The surface this binder covers is formed by the N-terminal tail of its target, a helix with exposed phenylalanines, and neighboring helices and loops that mix nonpolar and charged side chains. The target is a BFD-like [2Fe-2S]-binding domain-containing protein from a Planctomycetota bacterium, and the binder is a 68-residue minibinder.

Target sequence: MRRIPPVVFEHFRAPRNERVLRPADAVGEIEGRFEDSRIRLYLRETRRGLRAGFSLEGDRSAVAALSLLTSRLNGASRAEAEAWTIESLAASYGLDEELYPMLLPALDALAAALADLRGEPNPFAADGEQLCHCLNVRRGRLLRLARERDLRSLEAVRHWTGACSGCRSCRQEVEELLAELWGRGSA

Starting binder: NLEELIEELLKKFSDSLSDEDKEFMRDFLELVQFLRNAKGFGGDDDDREELKEIFQQAIEMLEEANKQ

Structure prediction before any mutation:
């Protein structure tokens, strides 16, 4: 990223909808980039569409993404929110794929909140052991993302998650996981 | 390392920034550093110069926002 997208800076500095929503019909809770950090996305269904709020503990790296997401969620139907992808969210703000790693936690929180709205378990609740301690990347999360995005290389995993970009201690485990998922020789 | 650069830059502007603004800049630049690390940039010199440019842009945007 050579230039700061103004919309990202604006939403990072003055986030919209950062509040606990009371009452809420659903809450999506996921871990942030650190073990102690939490992202909570609150949804309420109304006759005029969804209303959304969020709260962050311990890590503000997702604040702009959640501000952008909740600004789109307000007034959206459940069906519209269920259909959103990282590509469609990014495109609505003119954001390049370089920003997808920033947006990913917000969409994960949305997936968790929508699951709760459907009366289903949080899909991130049993993601297993941590593979990257520096960026809190869990095995189950990585497997799910690798399947969804067809991630077949360490570079692709790093692009989406940041895994192995800092400490590099997880490199071998990520490579082994990709070999298990896609077969040896494909990575 | 880039974390050390961020603290150096914040120290250089410490007299012109409130404590709130310093915390904001640190949080914002940590996001920027994460995104740059995810891309897998080439040389450290290129990363340092680009981070300095981004820091300057963020300072200018923050100062402009504070006037409003």

The binder meets this surface with helices 2 and 3. Each trial mutates the incumbent, meaning the best design so far, and is compared with it. All structures and binding outcomes here are computer predictions, not measurements.

The first trial, F28I+F34V, underperforms the starting design by a wide margin in silico. Both positions are in helix 2. Binder F28 lies against target I4, F9 and F12, and isoleucine no longer reaches F9. Binder F34 spans target R33, P101, L135, T161 and G162, of which valine keeps only R33. Two broad rings have become shorter, branched side chains that cover less surface, but this trial alone cannot apportion the loss.

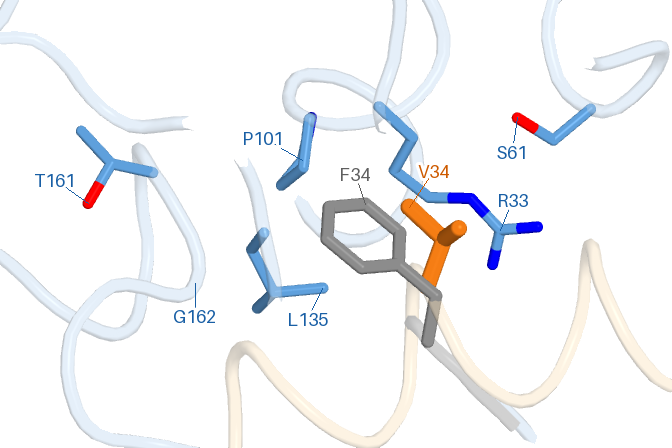
Binder F34V, with the old side chain in gray, the new one in orange, and target R33, S61, P101, L135, T161 and G162 in blue. Each close-up shows one of several predicted models, with close polar atoms joined by dashes; a bond that most other predictions lack is treated as absent in the text.

F28I+Q57P is predicted to diminish binding sharply. In the incumbent, Q57 of helix 3 rests against target R3 and I4 and hydrogen bonds to the I4 backbone. Proline cannot donate that bond and tends to disrupt a helix, which may compound the removal of the binder's F28 ring. The mutant cannot be placed reliably on the target, so there are no new contacts to check this against.

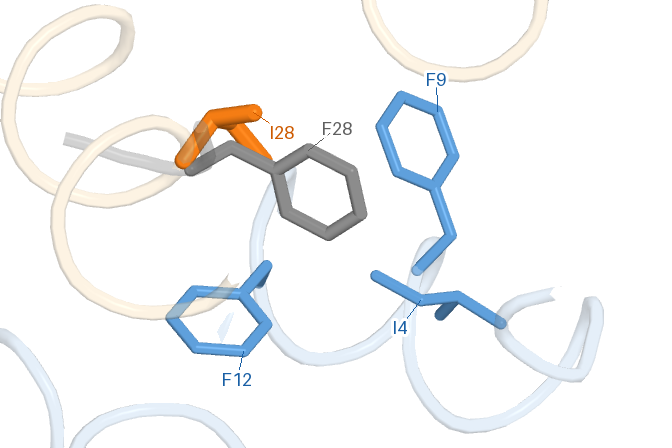
Binder F28I beside target I4, F9 and F12.

F34V alone leaves predicted binding about level, and the starting design stays. Valine again touches only target R33. Binder K39 loses its salt bridge to target E98, while binder E30 gains one to target R33 and binder D27 reaches target R60, possibly in compensation. Since the first trial differs from this one only by F28I, that mutation accounts for the large drop there, at least with valine at position 34.

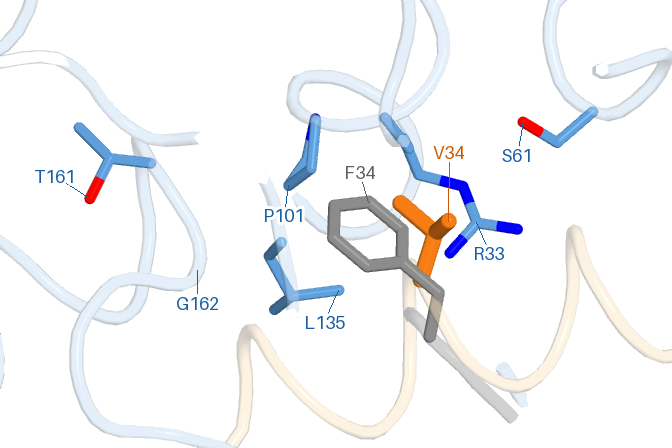
Binder F34V with target R33, P101, L135 and T161 among its neighbors.

The calculation disfavors A58G. This helix 3 alanine only grazes target I4 and F9, and glycine retains just a faint contact with F9. Elsewhere, binder L35 slips away from target P101. With so little direct contact at stake, the cost may come from glycine's flexibility making the helix less stable.

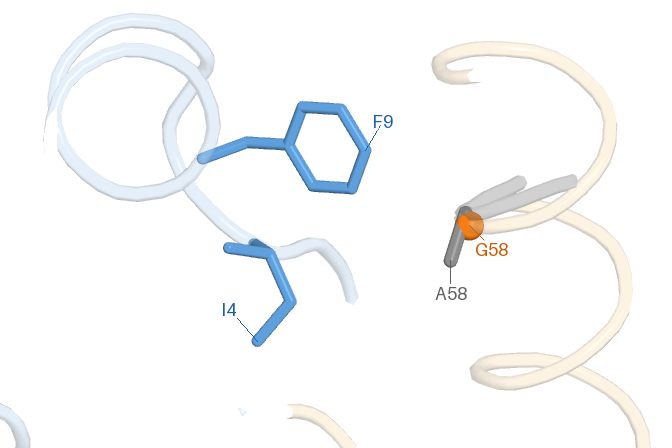
Binder A58G next to target I4 and F9.

F34Y+M61E brings a large predicted loss. Tyrosine keeps target R33 and P101 but gives up L135, T161 and G162. On helix 3, binder M61 covers target I4, P6 and F9, whereas glutamate touches only F9, and the hydrogen bond from binder N66 to target R13 also goes. A carboxylate is costly to bury against nonpolar residues, and the added hydroxyl may fit poorly too, so either mutation could be responsible.

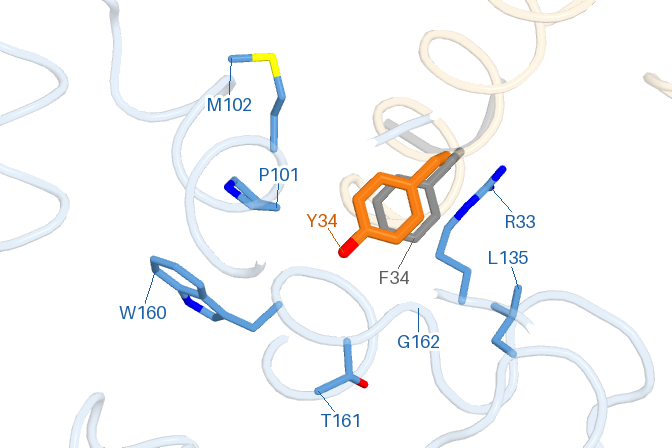
Binder F34Y amid target R33, P101, M102, L135, W160, T161 and G162.

With F24W, the prediction hardly moves, and the mutation is not kept. Tryptophan at this helix 2 position meets the same target residues as phenylalanine: F9, F12 and R13. Binder D27 gains a salt bridge to target R60, but binder F28 and L35 lose touch with target F9 and M102, respectively. The site appears to accept a larger aromatic without any net benefit.

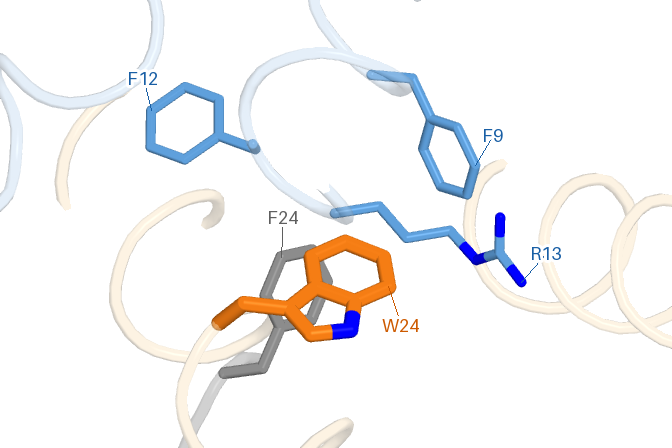
Binder F24W against target F9, F12 and R13.

F41W+G42N outperforms the starting design in silico and becomes the incumbent. These residues lie in the loop between helices 2 and 3, and neither has a persistent target contact before or after. Other contacts shuffle: binder D27 reaches target R60, binder L35 trades target P101 for M1, and binder V32 and F34 leave target M1 and G162, respectively. None of this clearly explains the gain. An altered loop shape is possible, and neither mutation can be credited alone.

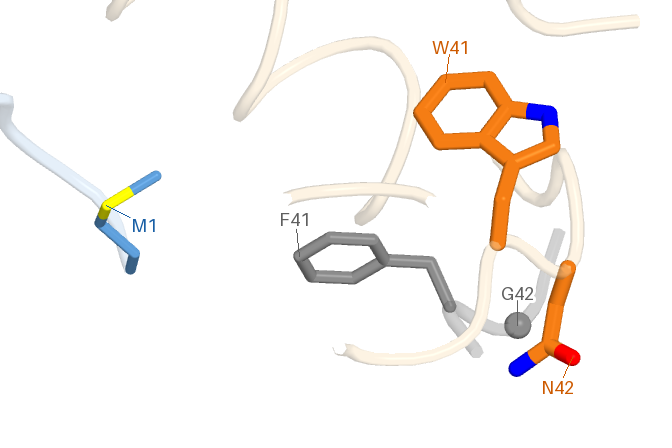
Binder F41W+G42N, shown with target M1.

D27Q+E53Q comes out roughly even in the calculation, so the incumbent stands. Glutamine at position 27 in helix 2 keeps the aspartate's contacts with target F12 and R60. In helix 3, the salt bridge from binder E53 to target R2 dwindles to a glancing touch. That bridge may be worth little, as is common for charge pairs exposed to water, unless the two mutations offset each other.

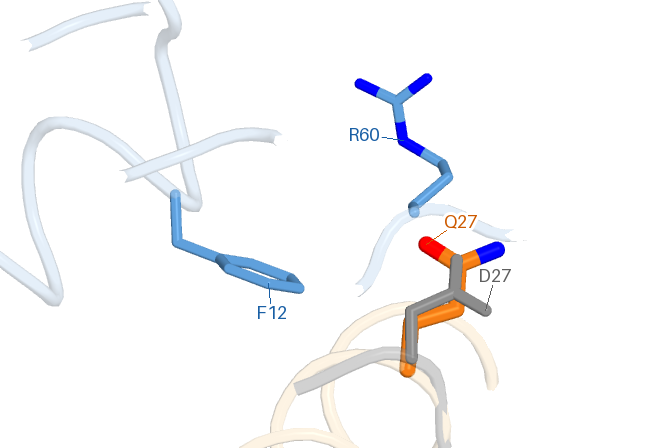
Binder D27Q near target F12 and R60.

F28H+E30L is strongly disfavored by the calculation. No trustworthy complex emerges, leaving only the old contacts to reason from. Histidine puts a smaller, polar ring where binder F28 meets the greasy cluster of target I4, F9 and F12. Binder E30, also in helix 2, hydrogen bonds to target R33 through its own backbone, which leucine could in principle still do, although the negative charge near that arginine disappears. Both changes may contribute.

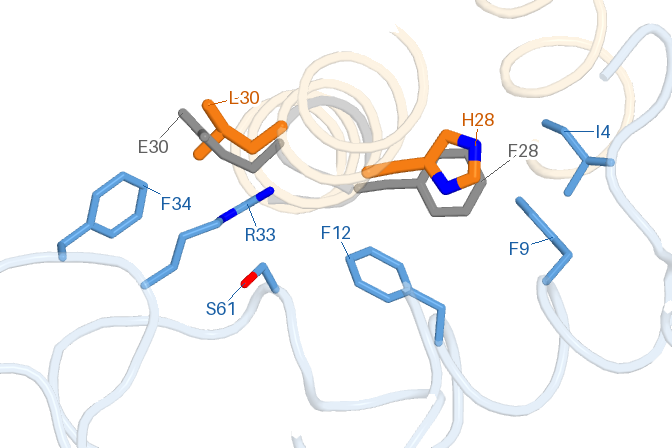
Binder F28H+E30L with the target's I4, F9, F12, R33, F34 and S61.

For L35K+Q57F, the result is a steep predicted loss. Binder L35 in helix 2 sits among target M1, L99 and M102, nonpolar surroundings that should suit a charged lysine poorly. Phenylalanine at binder position 57 cannot reproduce glutamine's hydrogen bond to the backbone of target I4. Both explanations are inferences, since the mutant's position on the target is too uncertain to read.

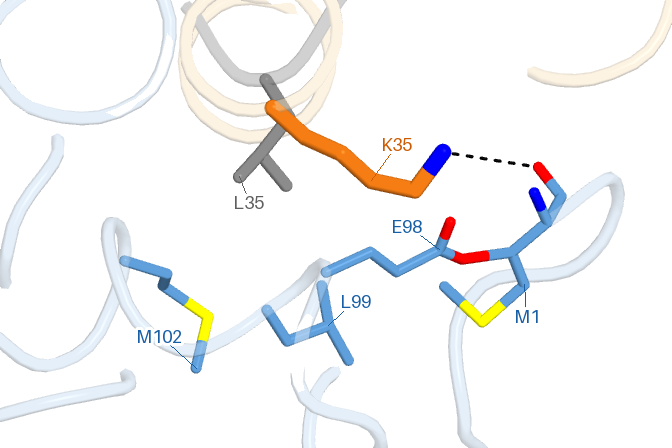
Binder L35K among target M1, E98, L99 and M102.

F28M+A65K underperforms badly in silico. Methionine is hydrophobic but lacks the flat, rigid face that binder F28 offers to target F9 and F12. Near the end of helix 3, binder A65 touches target R13, so lysine there could bring two positive charges together. Again there is no dependable bound structure, and the two effects cannot be separated.

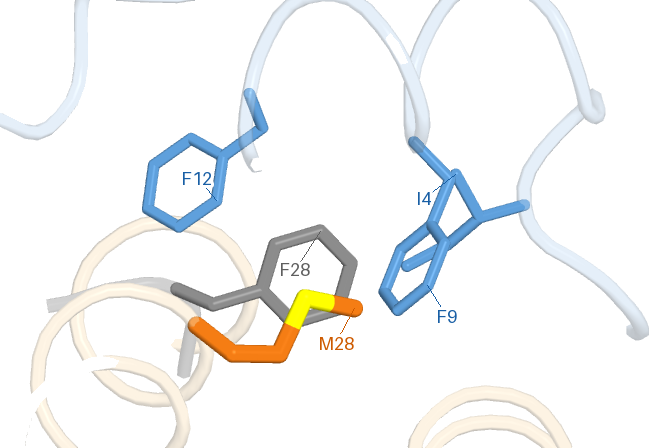
Binder F28M facing target I4, F9 and F12.

M61W is predicted to boost binding, and it joins F41W+G42N in the incumbent. Before this mutation, the methionine touches only target F9, whereas tryptophan extends across F9, E10 and R13. Its broad indole plausibly suits both the phenyl ring and the carbon stems of the charged residues. Salt bridges also appear from binder E20 and D21 to target R13, and from binder D27 to target R60. These gains seem to outweigh binder I54 and Q57 no longer packing against target I4, and binder F34 leaving target P101.

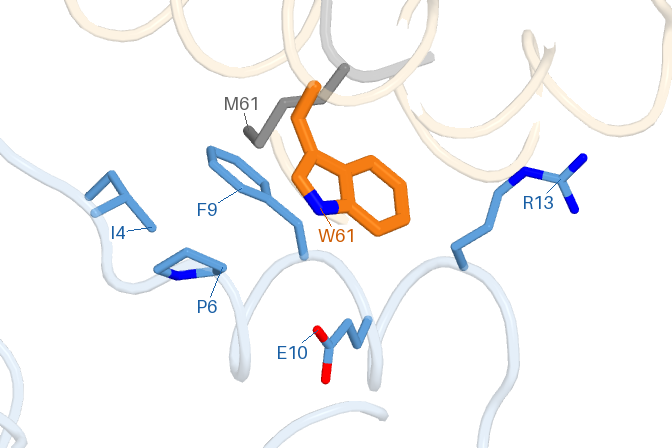
Binder M61W alongside target I4, P6, F9, E10 and R13.

E50A yields a predicted loss. Binder E50 in helix 3 lies against target R2 but also near the like charge of target E98, so removing it might look helpful. Alanine still touches R2, yet binder Q57 loses its hydrogen bond to that residue's backbone, and binder E30 leaves target F34 and S61. The glutamate may help position the target's arginine-rich tail, enough to outweigh the repulsion.

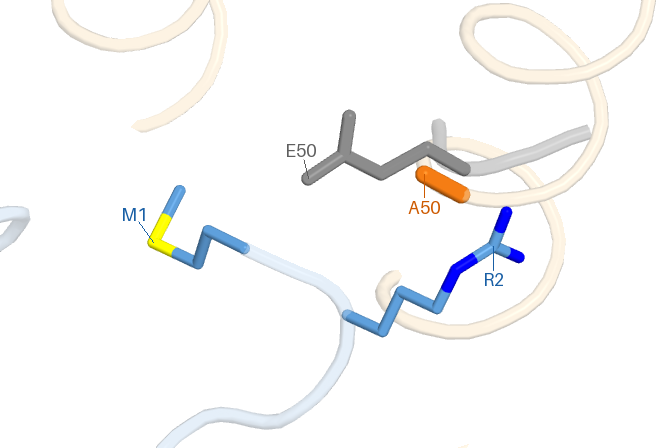
Binder E50A by target M1 and R2.

F34V, now made on the incumbent carrying F41W+G42N+M61W, is heavily disfavored by the calculation. The binder's phenylalanine touches target R33 and T161, and valine keeps only R33. Hydrogen bonds from the backbone of binder A38 to target R158, and from binder Q57 to the backbone of target R2, also vanish, although binder E30 gains bonds to the backbone of target R60 and S61. The same mutation is neutral in the starting design, where it removes more direct contact, so local packing does not explain the difference. Perhaps this incumbent relies more on the ring to hold its orientation.

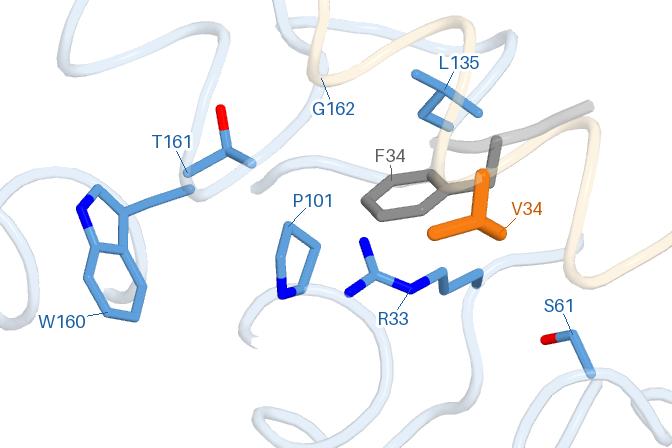
Binder F34V in view of target R33, S61, P101, L135, W160, T161 and G162.

F28I+N37L is predicted to diminish binding. This time isoleucine keeps target F9 and F12 and loses I4. In helix 2, binder N37 only brushes target R158 and S165, while leucine settles against L135 and S165 and bonds to S165 through its backbone. Meanwhile, binder A38 loses its bond to target R158. The drop is milder than in the other F28I trials, but both the partner mutation and the incumbent differ, so leucine cannot be credited with softening it.

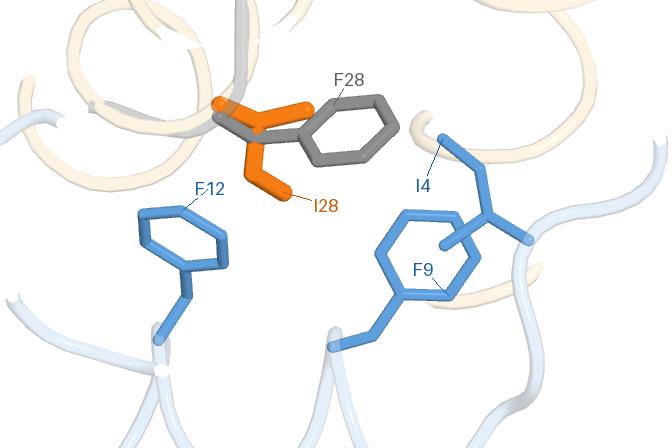
Binder F28I set against target I4, F9 and F12.

The best design overall is F41W+G42N+M61W, a large predicted gain over the start, with a confidently modelled interface.

Final binder: NLEELIEELLKKFSDSLSDEDKEFMRDFLELVQFLRNAKGWNGDDDDREELKEIFQQAIEWLEEANKQ

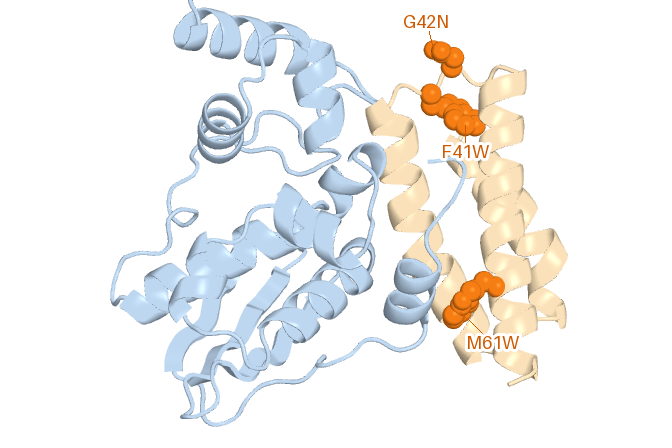
The whole final complex, with the target in pale blue, the binder in pale orange and the side chains that differ from the start as orange spheres.

The predictions favor a binder that covers target F9 and F12 with aromatic and other nonpolar side chains, here F24, F28, L31 and W61. Position 24 accepts phenylalanine or tryptophan, and position 61 does better with tryptophan than methionine. Phenylalanine is the safest choice at 28, where every replacement underperforms, though always in the company of another mutation. Binder F34 and L35 extend the interface toward target R33, T161 and P101. The calculation favors keeping the ring at 34 in the final design, and a nonpolar residue looks prudent at 35. It also favors W41 with N42 in the loop, for reasons the contacts leave open.

Around that core, the favored design sets acidic E20, D21, D27 and E50 near target arginines, pairs K39 with target E98, and uses Q57 to hydrogen bond to the backbone of the target's tail. The predictions argue against glycine at binder position 58 and alanine at 50. On the weaker evidence of paired mutations, they also discourage lysine at 35 or 65, glutamate at 61, and side chains at 57 that cannot donate a hydrogen bond.